# Mutating a two-helix minibinder against kinesin light chain

We start with a 64-residue minibinder whose two helices, joined by a short loop, lie across the helices of a kinesin light chain from Prymnesiophyceae, possibly a single domain of it.

Target: QLLQDKGDLTRAEALLGEALQGCRETLGDRDPKTLTSINNLSALLYAKGDLDGAEPLLREVVAGFRDTLGDGHPSTLSFIYGLASLLQEQGKLGEAIPLFREELEGCAARYGEEHKET

Starting binder: MSEEEKERILEAVRRRWEEFFRDQMSQLGKYIKSPSALRRLAEVFKRVFEKRIEIAEALLEEEQ

Folding the sequences together gives this model.
């Protein structure tokens, strides 16, 4: 079972890498589909424990969404949390805490402005 | 900040993460076929979510 799961994850990683390369070539590095593809690979690597492999990918995702959607956009904030979580797992709390604060402050600002429906 | 406002912010944080988590697992499910592998990944991400709530609570406490 564990060997089958490891083999499935290895194959999935290869497929995600191929999908990412295709997105980069056809859509460019900053296209939302390319950034989503980068995140999918980063998330798999994170879950496998390859934090060093995941980090540069997730940094690219965050930078891409900051550039295209802005720092306060819900999608950007979600990926900032993902990067902060990865950094925390690596023991890099000095980098993680400011990012957690940015994400929380962004959610609070948007929620306060939009919360009249509930 | 009032206690009601803090609670609503934490609820919004939980809701956004649940949506983000579901979308992420849906995307990975296109490539990962083993149900047990998907369950193990989900457990990793659930622990990340639980820690986020603790961090959010601690950061909100600092504003007092």
């Amino acid at each position: 079972q564990l060997l089958q799961d490891k083999g499935d994850l290895t194959r999935a990683e290869a497929l995600l890498g191929e999908a990412l390369q295709g997105c980069r070539e056809t859509l460019g590095d900053r296209d939302p589909k390319t950034l989503t593809s980068i995140n999918n690979l980063s998330a798999l690597l994170y879950a496998k424990g390859d934090l060093d492999g995941a980090e540069p990918l997730l940094r690219e995702v965050v930078a891409g969404f900051r550039d295209t959607l802005g720092d306060g956009h819900p999608s950007t904030l979600s990926f900032i949390y993902g990067l902060a979580s990865l950094l925390q797992e690596q023991g890099k709390l000095g980098e993680a805490i400011p990012l957690f604060r940015e994400e929380l402050e962004g959610c609070a600002a948007r929620y306060g402005e939009e919360h009249k429906e509930t | 900040m009032s206690e009601e406002e803090k609670e609503r912010i934490l609820e919004a944080v939980r809701r956004r993460w649940e949506e983000f988590f579901r979308d992420q697992m849906s995307q990975l499910g296109k490539y990962i076929k083993s149900p047990s592998a998907l369950r193990r990944l989900a457990e990793v991400f659930k622990r990340v979510f639980e820690k986020r709530i603790e961090i959010a609570e601690a950061l909100l406490e600092e504003e007092q």

The binder's loop sits near target Asp5, Asp8 and Leu9. Its middle crosses target Ala43, Ala47 and Tyr81, and its ends reach target Phe100, Leu104 and Tyr111.

Every structure and outcome here is computed, with predicted complexes judged at their interface, and nothing is measured. Each step applies several binder mutations to the running best, so none can take sole credit or blame.

## Alanine 37 to phenylalanine, leucine 59 to glutamate

The Phe37/Glu59 variant is predicted to bind far less tightly than the starting design, which we keep. No reliable pose emerges, so we can only reason from the old contacts. A ring may crowd target Asp5 and Leu9, while glutamate would put a charge against target Phe100 and Leu104.

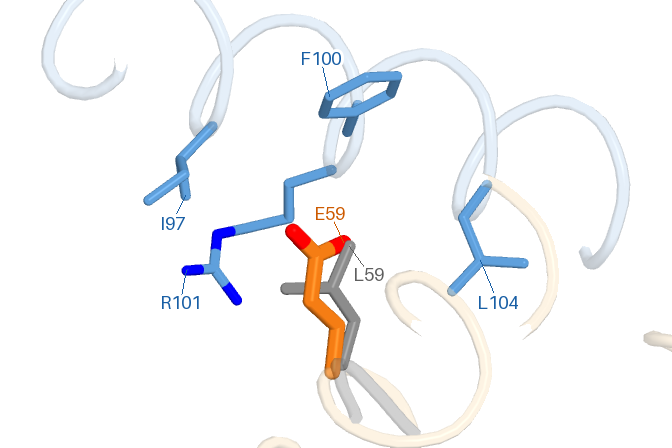
Leucine 59 to glutamate, overlaid on the earlier pose near Phe100, Arg101 and Leu104, with the old side chain gray, the new one orange and target residues blue. Each close-up shows one of several predicted models, with close polar atoms joined by dashes; some don't hold up in repeat predictions, and the text doesn't count them.

## Arginine 16 to glutamine, valine 44 to phenylalanine

Built from the starting design, this variant is the stronger predicted binder and becomes the running best. Gln16 preserves hydrogen bonds to target Ser78 and the Pro74 backbone. Phe44 rests against target Tyr46 and Ala47, which valine hardly reached, plausibly filling empty space.

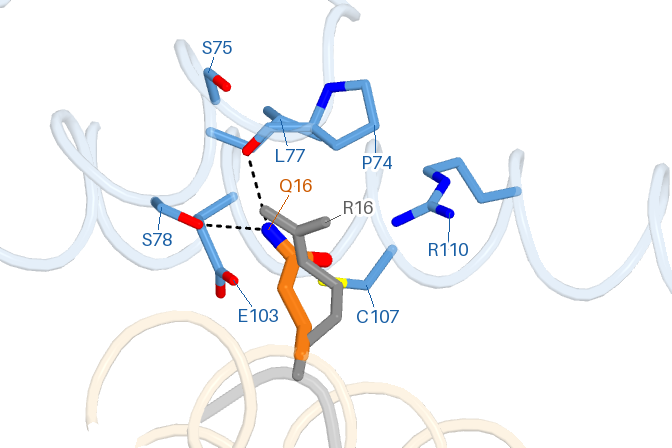
Arginine 16 to glutamine beside target Pro74, Ser78 and Arg110.

## Alanine 12 to leucine, glutamine 27 to aspartate, leucine 28 to isoleucine, lysine 51 to isoleucine

In silico, affinity declines, and we drop these mutations. Leu12 and Ile28 keep their predecessors' partners, and Asp27 hydrogen-bonds to target Asn40. Ile51, however, gives up a salt bridge to target Glu89, a likely cost.

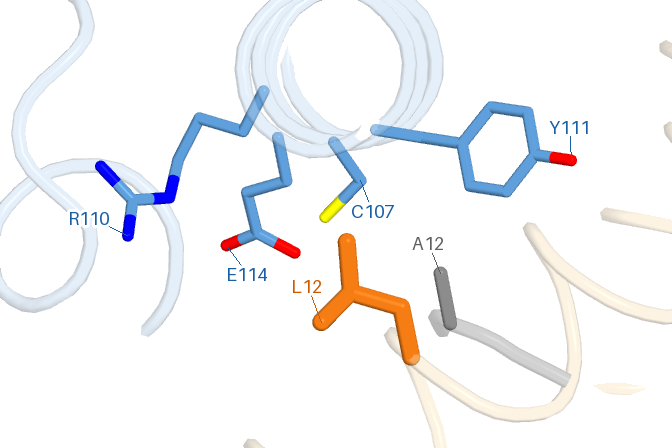
Alanine 12 to leucine near target Tyr111.

## Phenylalanine 20 to tyrosine, alanine 37 to proline

The modelled interface binds far worse, so the running best stands. Tyr20 still meets target Ser78 and Phe79. Pro37 touches target Asp5 and Leu9 but may distort its helix, since binder Leu41 and Phe45 lose contact with target Leu9 and Ala43, respectively.

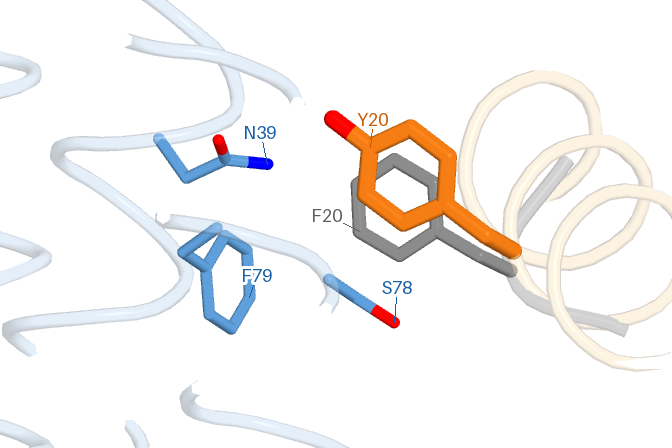
Phenylalanine 20 to tyrosine beside target Asn39, Ser78 and Phe79.

## Arginine 8 to phenylalanine, valine 13 to phenylalanine, phenylalanine 44 to tryptophan, alanine 56 to valine

These mutations are expected to lower affinity sharply and are discarded. Phe8 additionally reaches target Glu114, and Phe13 reaches Glu103 and Leu104, while Trp44 and Val56 find no new partners. Binder Phe20 and Leu41 lose contacts, suggesting that the added bulk disturbs the fit.

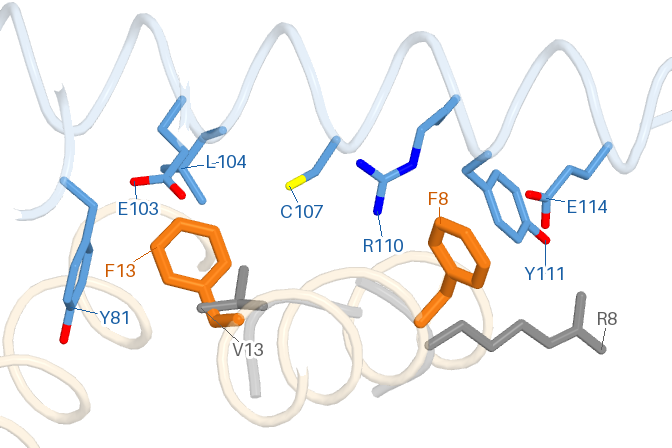
Arginine 8 and valine 13, each changed to phenylalanine, near target Leu104, Cys107 and Tyr111.

## Leucine 28 to phenylalanine, arginine 52 to serine

The predicted complex binds more tightly than the running best and replaces it. Where leucine touched polar Asn40 on the target, Phe28 covers Ala43 and Leu44, a better match for a nonpolar side chain. Ser52 surrenders the salt bridge to target Glu103 but hydrogen-bonds to Tyr81 and stays against Phe100.

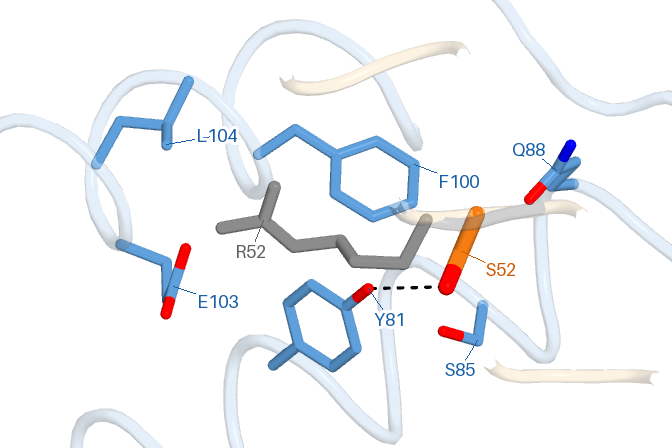
Arginine 52 to serine among target Tyr81, Phe100 and Glu103.

## Tryptophan 17 to arginine, lysine 33 to proline, valine 48 to isoleucine, glutamate 63 to methionine

This variant is computed to be the stronger binder, and all four mutations carry forward. Tryptophan only grazed target Tyr81, whereas Arg17 lies against it and forms a salt bridge with Glu103. Ile48 keeps target Tyr46 and adds Glu89. Met63 exchanges a likely repulsion from target Glu105 for contact with Leu104. Position 33 has no lasting target contact before or after.

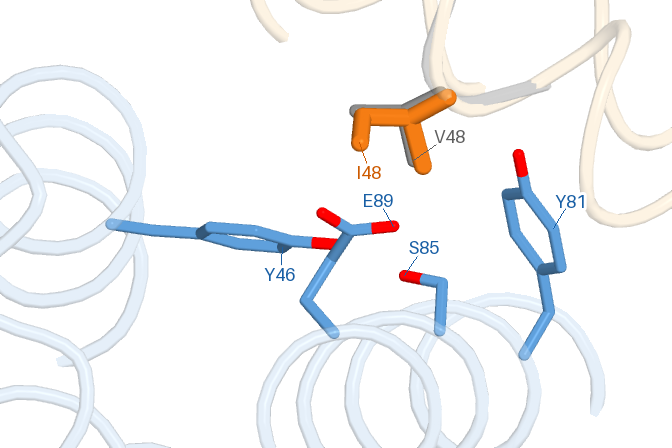
Valine 48 to isoleucine near target Tyr46 and Glu89.

## Glutamine 16 to glutamate, arginine 17 to tryptophan, phenylalanine 20 to tyrosine, methionine 63 to glutamate

Predicted affinity falls, so we keep the running best. There, Gln16 now hydrogen-bonds to target Arg110. Glu16 makes this a salt bridge but sits near negative Glu103, and Glu63 again faces target Glu105. Trp17 loses both of arginine's partners, and Tyr20 trades target Ser78 and Tyr81 for a hydrogen bond to Asn39. Repulsion and lost packing probably outweigh the new bonds.

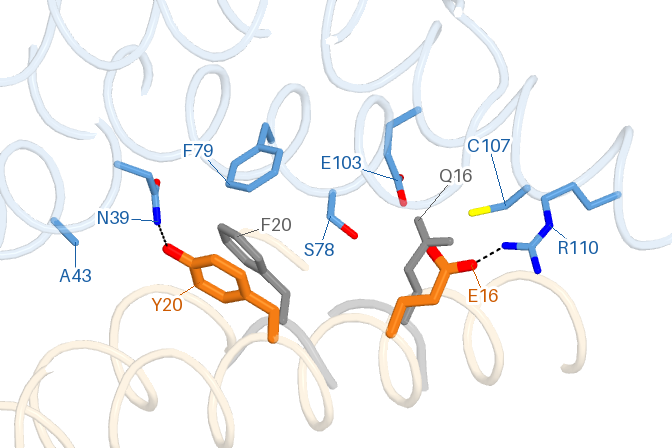
Glutamine 16 to glutamate and phenylalanine 20 to tyrosine, with target Asn39, Phe79, Glu103 and Arg110.

## Phenylalanine 28 to leucine, leucine 41 to arginine

In the model, this interface binds much worse, and we leave it behind. Leu28 retains target Ala43 but loses Leu44. Arg41 leaves target Leu9 for Tyr46 and Ala47, bringing a charge onto a largely nonpolar surface without a salt bridge, which is probably costly.

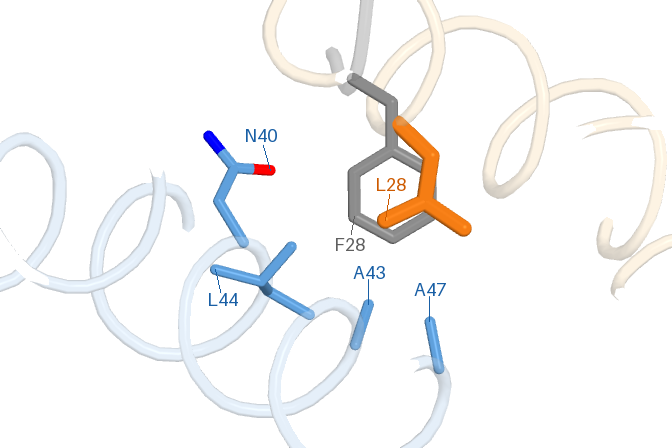
Phenylalanine 28 to leucine beside target Ala43 and Leu44.

## Isoleucine 55 to phenylalanine, methionine 63 to lysine

This pair is expected to weaken binding and is not kept. Phe55 holds target Phe100 while swapping Gln88 for Ile97. Lys63 gains a salt bridge to target Glu105 but leaves Leu104, so nonpolar contact may be worth more here than an exposed charge pair.

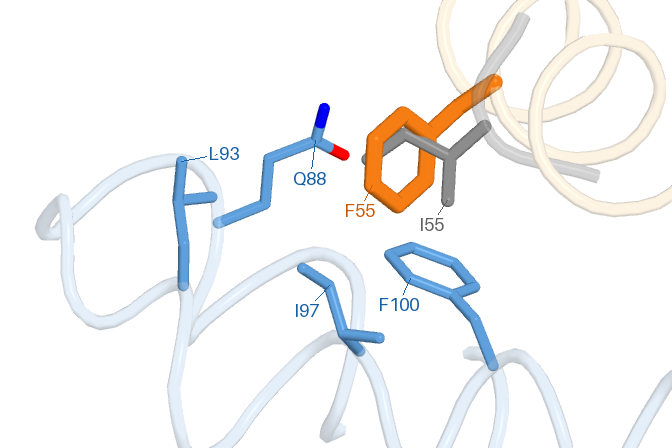
Isoleucine 55 to phenylalanine near target Gln88, Ile97 and Phe100.

## Serine 34 to lysine, phenylalanine 44 to tyrosine

The complex is predicted to hold less tightly than the running best, which stays. Lys34 gains a salt bridge to target Asp8, and Tyr44 adds target Leu2 and a hydrogen bond to the Tyr46 backbone. The price may be paid nearby, where binder Ser36 and Arg40 lose contacts with target Asp5.

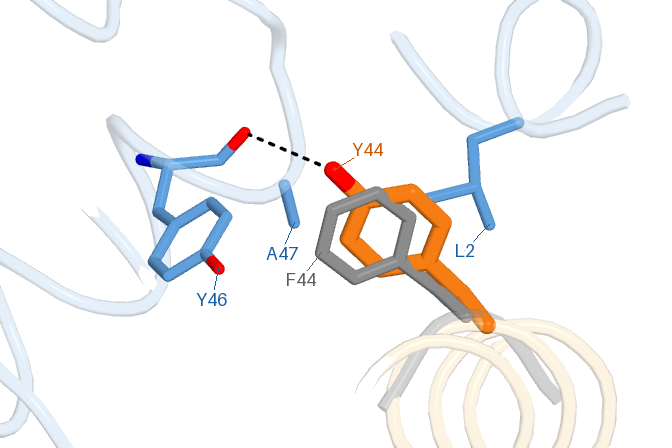
Phenylalanine 44 to tyrosine among target Leu2, Tyr46 and Ala47.

## Glutamine 16 to arginine, serine 52 to lysine

This variant is the weaker predicted binder, and we set it aside. Arg16 replaces the hydrogen bond to target Arg110 with a meeting of positive charges. Lys52 gains contacts, including a salt bridge to target Glu89, but may crowd its neighbours: binder Ile48 loses target Tyr46, and binder Ile55 loses Gln88.

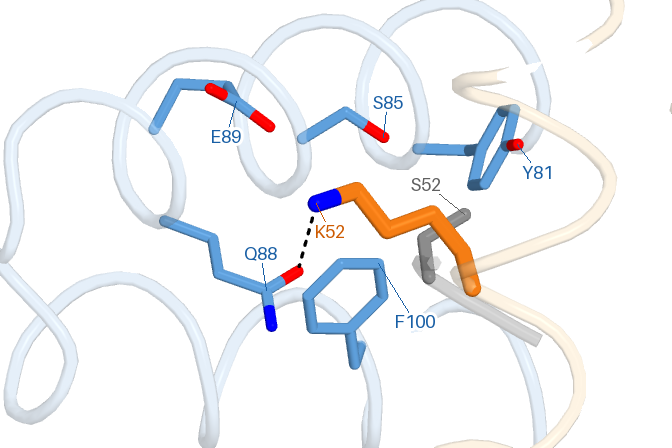
Serine 52 to lysine near target Tyr81, Gln88, Glu89 and Phe100.

## Glutamine 27 to threonine, arginine 40 to glutamine, phenylalanine 49 to arginine, alanine 56 to glycine

Computed affinity declines, leaving the running best in place. Thr27 loses the hydrogen bond to target Asn40, and Gln40 reduces the salt bridge with target Asp5 to a hydrogen bond. Arg49's closer contact with target Tyr81 apparently cannot compensate. Gly56 remains marginal to the interface and may loosen its helix.

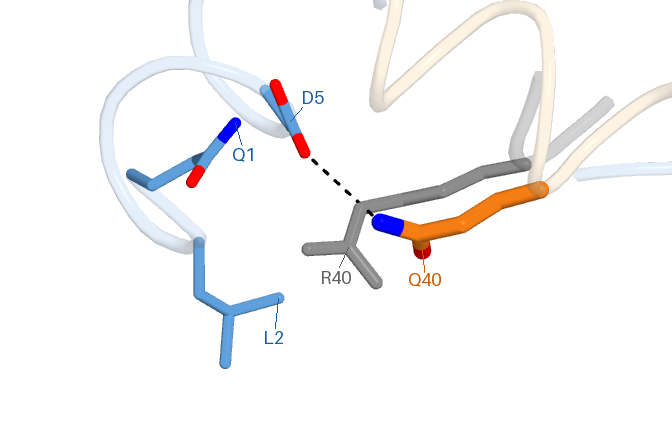
Arginine 40 to glutamine beside target Leu2 and Asp5.

## Isoleucine 32 to arginine, alanine 37 to glycine

The interface is modelled as binding far worse, so both mutations go. Arg32 abandons target Leu9 and Ala12 and only brushes Arg11. Gly37 loses alanine's packing and backbone hydrogen bond with target Asp5. Together they seem to unseat the loop region.

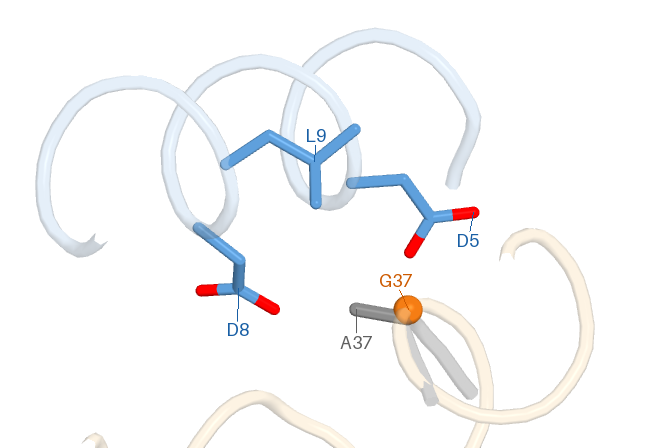
Alanine 37 to glycine near target Asp5, Asp8 and Leu9.

## Alanine 37 to isoleucine, isoleucine 48 to valine

These mutations are expected to lower affinity, and we pass over them. Ile37 touches target Leu9 instead of Asp5, and Val48 exchanges target Tyr46 for Ser85. Binder Gln24 and Gln27 also lose contacts, hinting at a shifted pose.

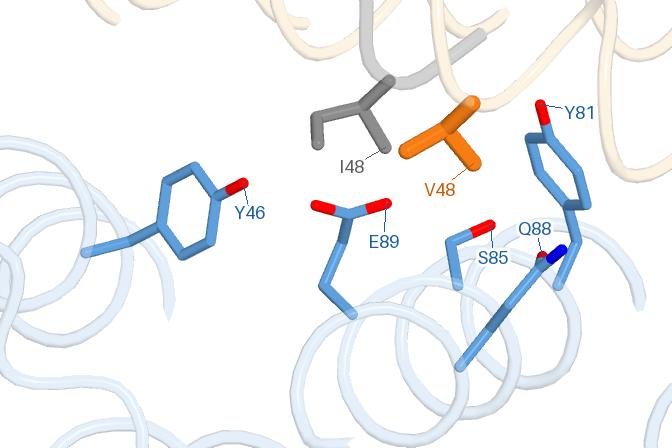
Isoleucine 48 to valine near target Tyr46, Ser85 and Glu89.

## Arginine 17 to tyrosine, phenylalanine 28 to valine, leucine 41 to phenylalanine, leucine 60 to isoleucine

This complex is predicted to be less tight, and the running best remains. Tyr17 offers target Glu103 a hydrogen bond in place of a salt bridge. Val28 retreats from target Ala43 and Leu44, and Phe41 moves onto them, leaving Leu9. Ile60 keeps target Leu104. Covering the same patch from another position seems insufficient.

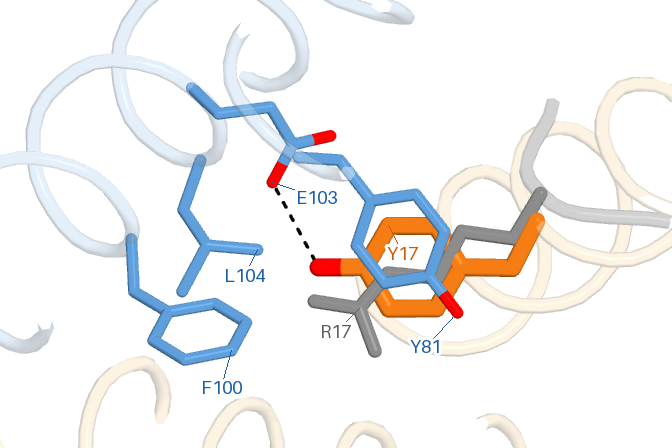
Arginine 17 to tyrosine beside target Tyr81 and Glu103.

## Phenylalanine 45 to tyrosine, isoleucine 48 to arginine

This variant is computed to be the weaker binder and is not adopted. Tyr45 hydrogen-bonds to the target's Ala43 backbone but loses Ala47. Arg48 forms a salt bridge with target Glu89 but loses Tyr46. Again, polar bonds appear not to repay lost packing.

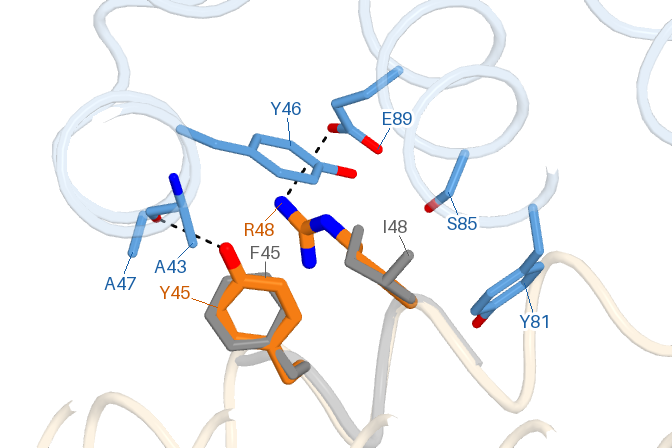
Isoleucine 48 to arginine and phenylalanine 45 to tyrosine, with target Ala43, Tyr46, Ala47 and Glu89.

## The final design and what the target wants

The overall best carries Gln16, Arg17, Phe28, Pro33, Phe44, Ile48, Ser52 and Met63. It is predicted to bind far better than the start, with a confidently modelled interface.

Final binder: MSEEEKERILEAVRRQREEFFRDQMSQFGKYIPSPSALRRLAEFFKRIFEKSIEIAEALLEEMQ

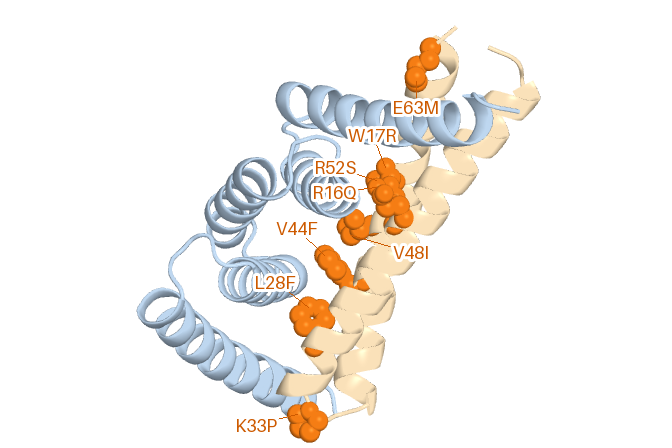
The final complex, with the target pale blue, the binder pale orange and side chains that differ from the start as orange spheres.

The predictions favor a nonpolar centre: binder Phe28, Phe44, Phe45 and Ile48 over target Ala43, Leu44, Tyr46 and Ala47, with binder Phe20 against target Phe79 and Tyr81. On the flanks, binder Ile32 and Leu41 cover target Leu9, while binder Ile55, Leu59, Leu60 and Met63 cover target Phe100 and Leu104.

Around this centre, they favor positive side chains at binder positions 17, 40 and 51, facing target Glu103, Asp5 and Glu89. Neutral glutamine suits position 16, between opposite target charges, and position 27, beside target Asn40. Small side chains fit best at 37 and 52, specifically alanine and serine.

Bearing in mind that no mutation is tested alone, the predictions argue against replacing Ala37, shrinking Phe28, adding hydroxyls to the central phenylalanines, or charging the nonpolar positions. A new salt bridge or hydrogen bond is a poor trade if existing packing is lost to make it.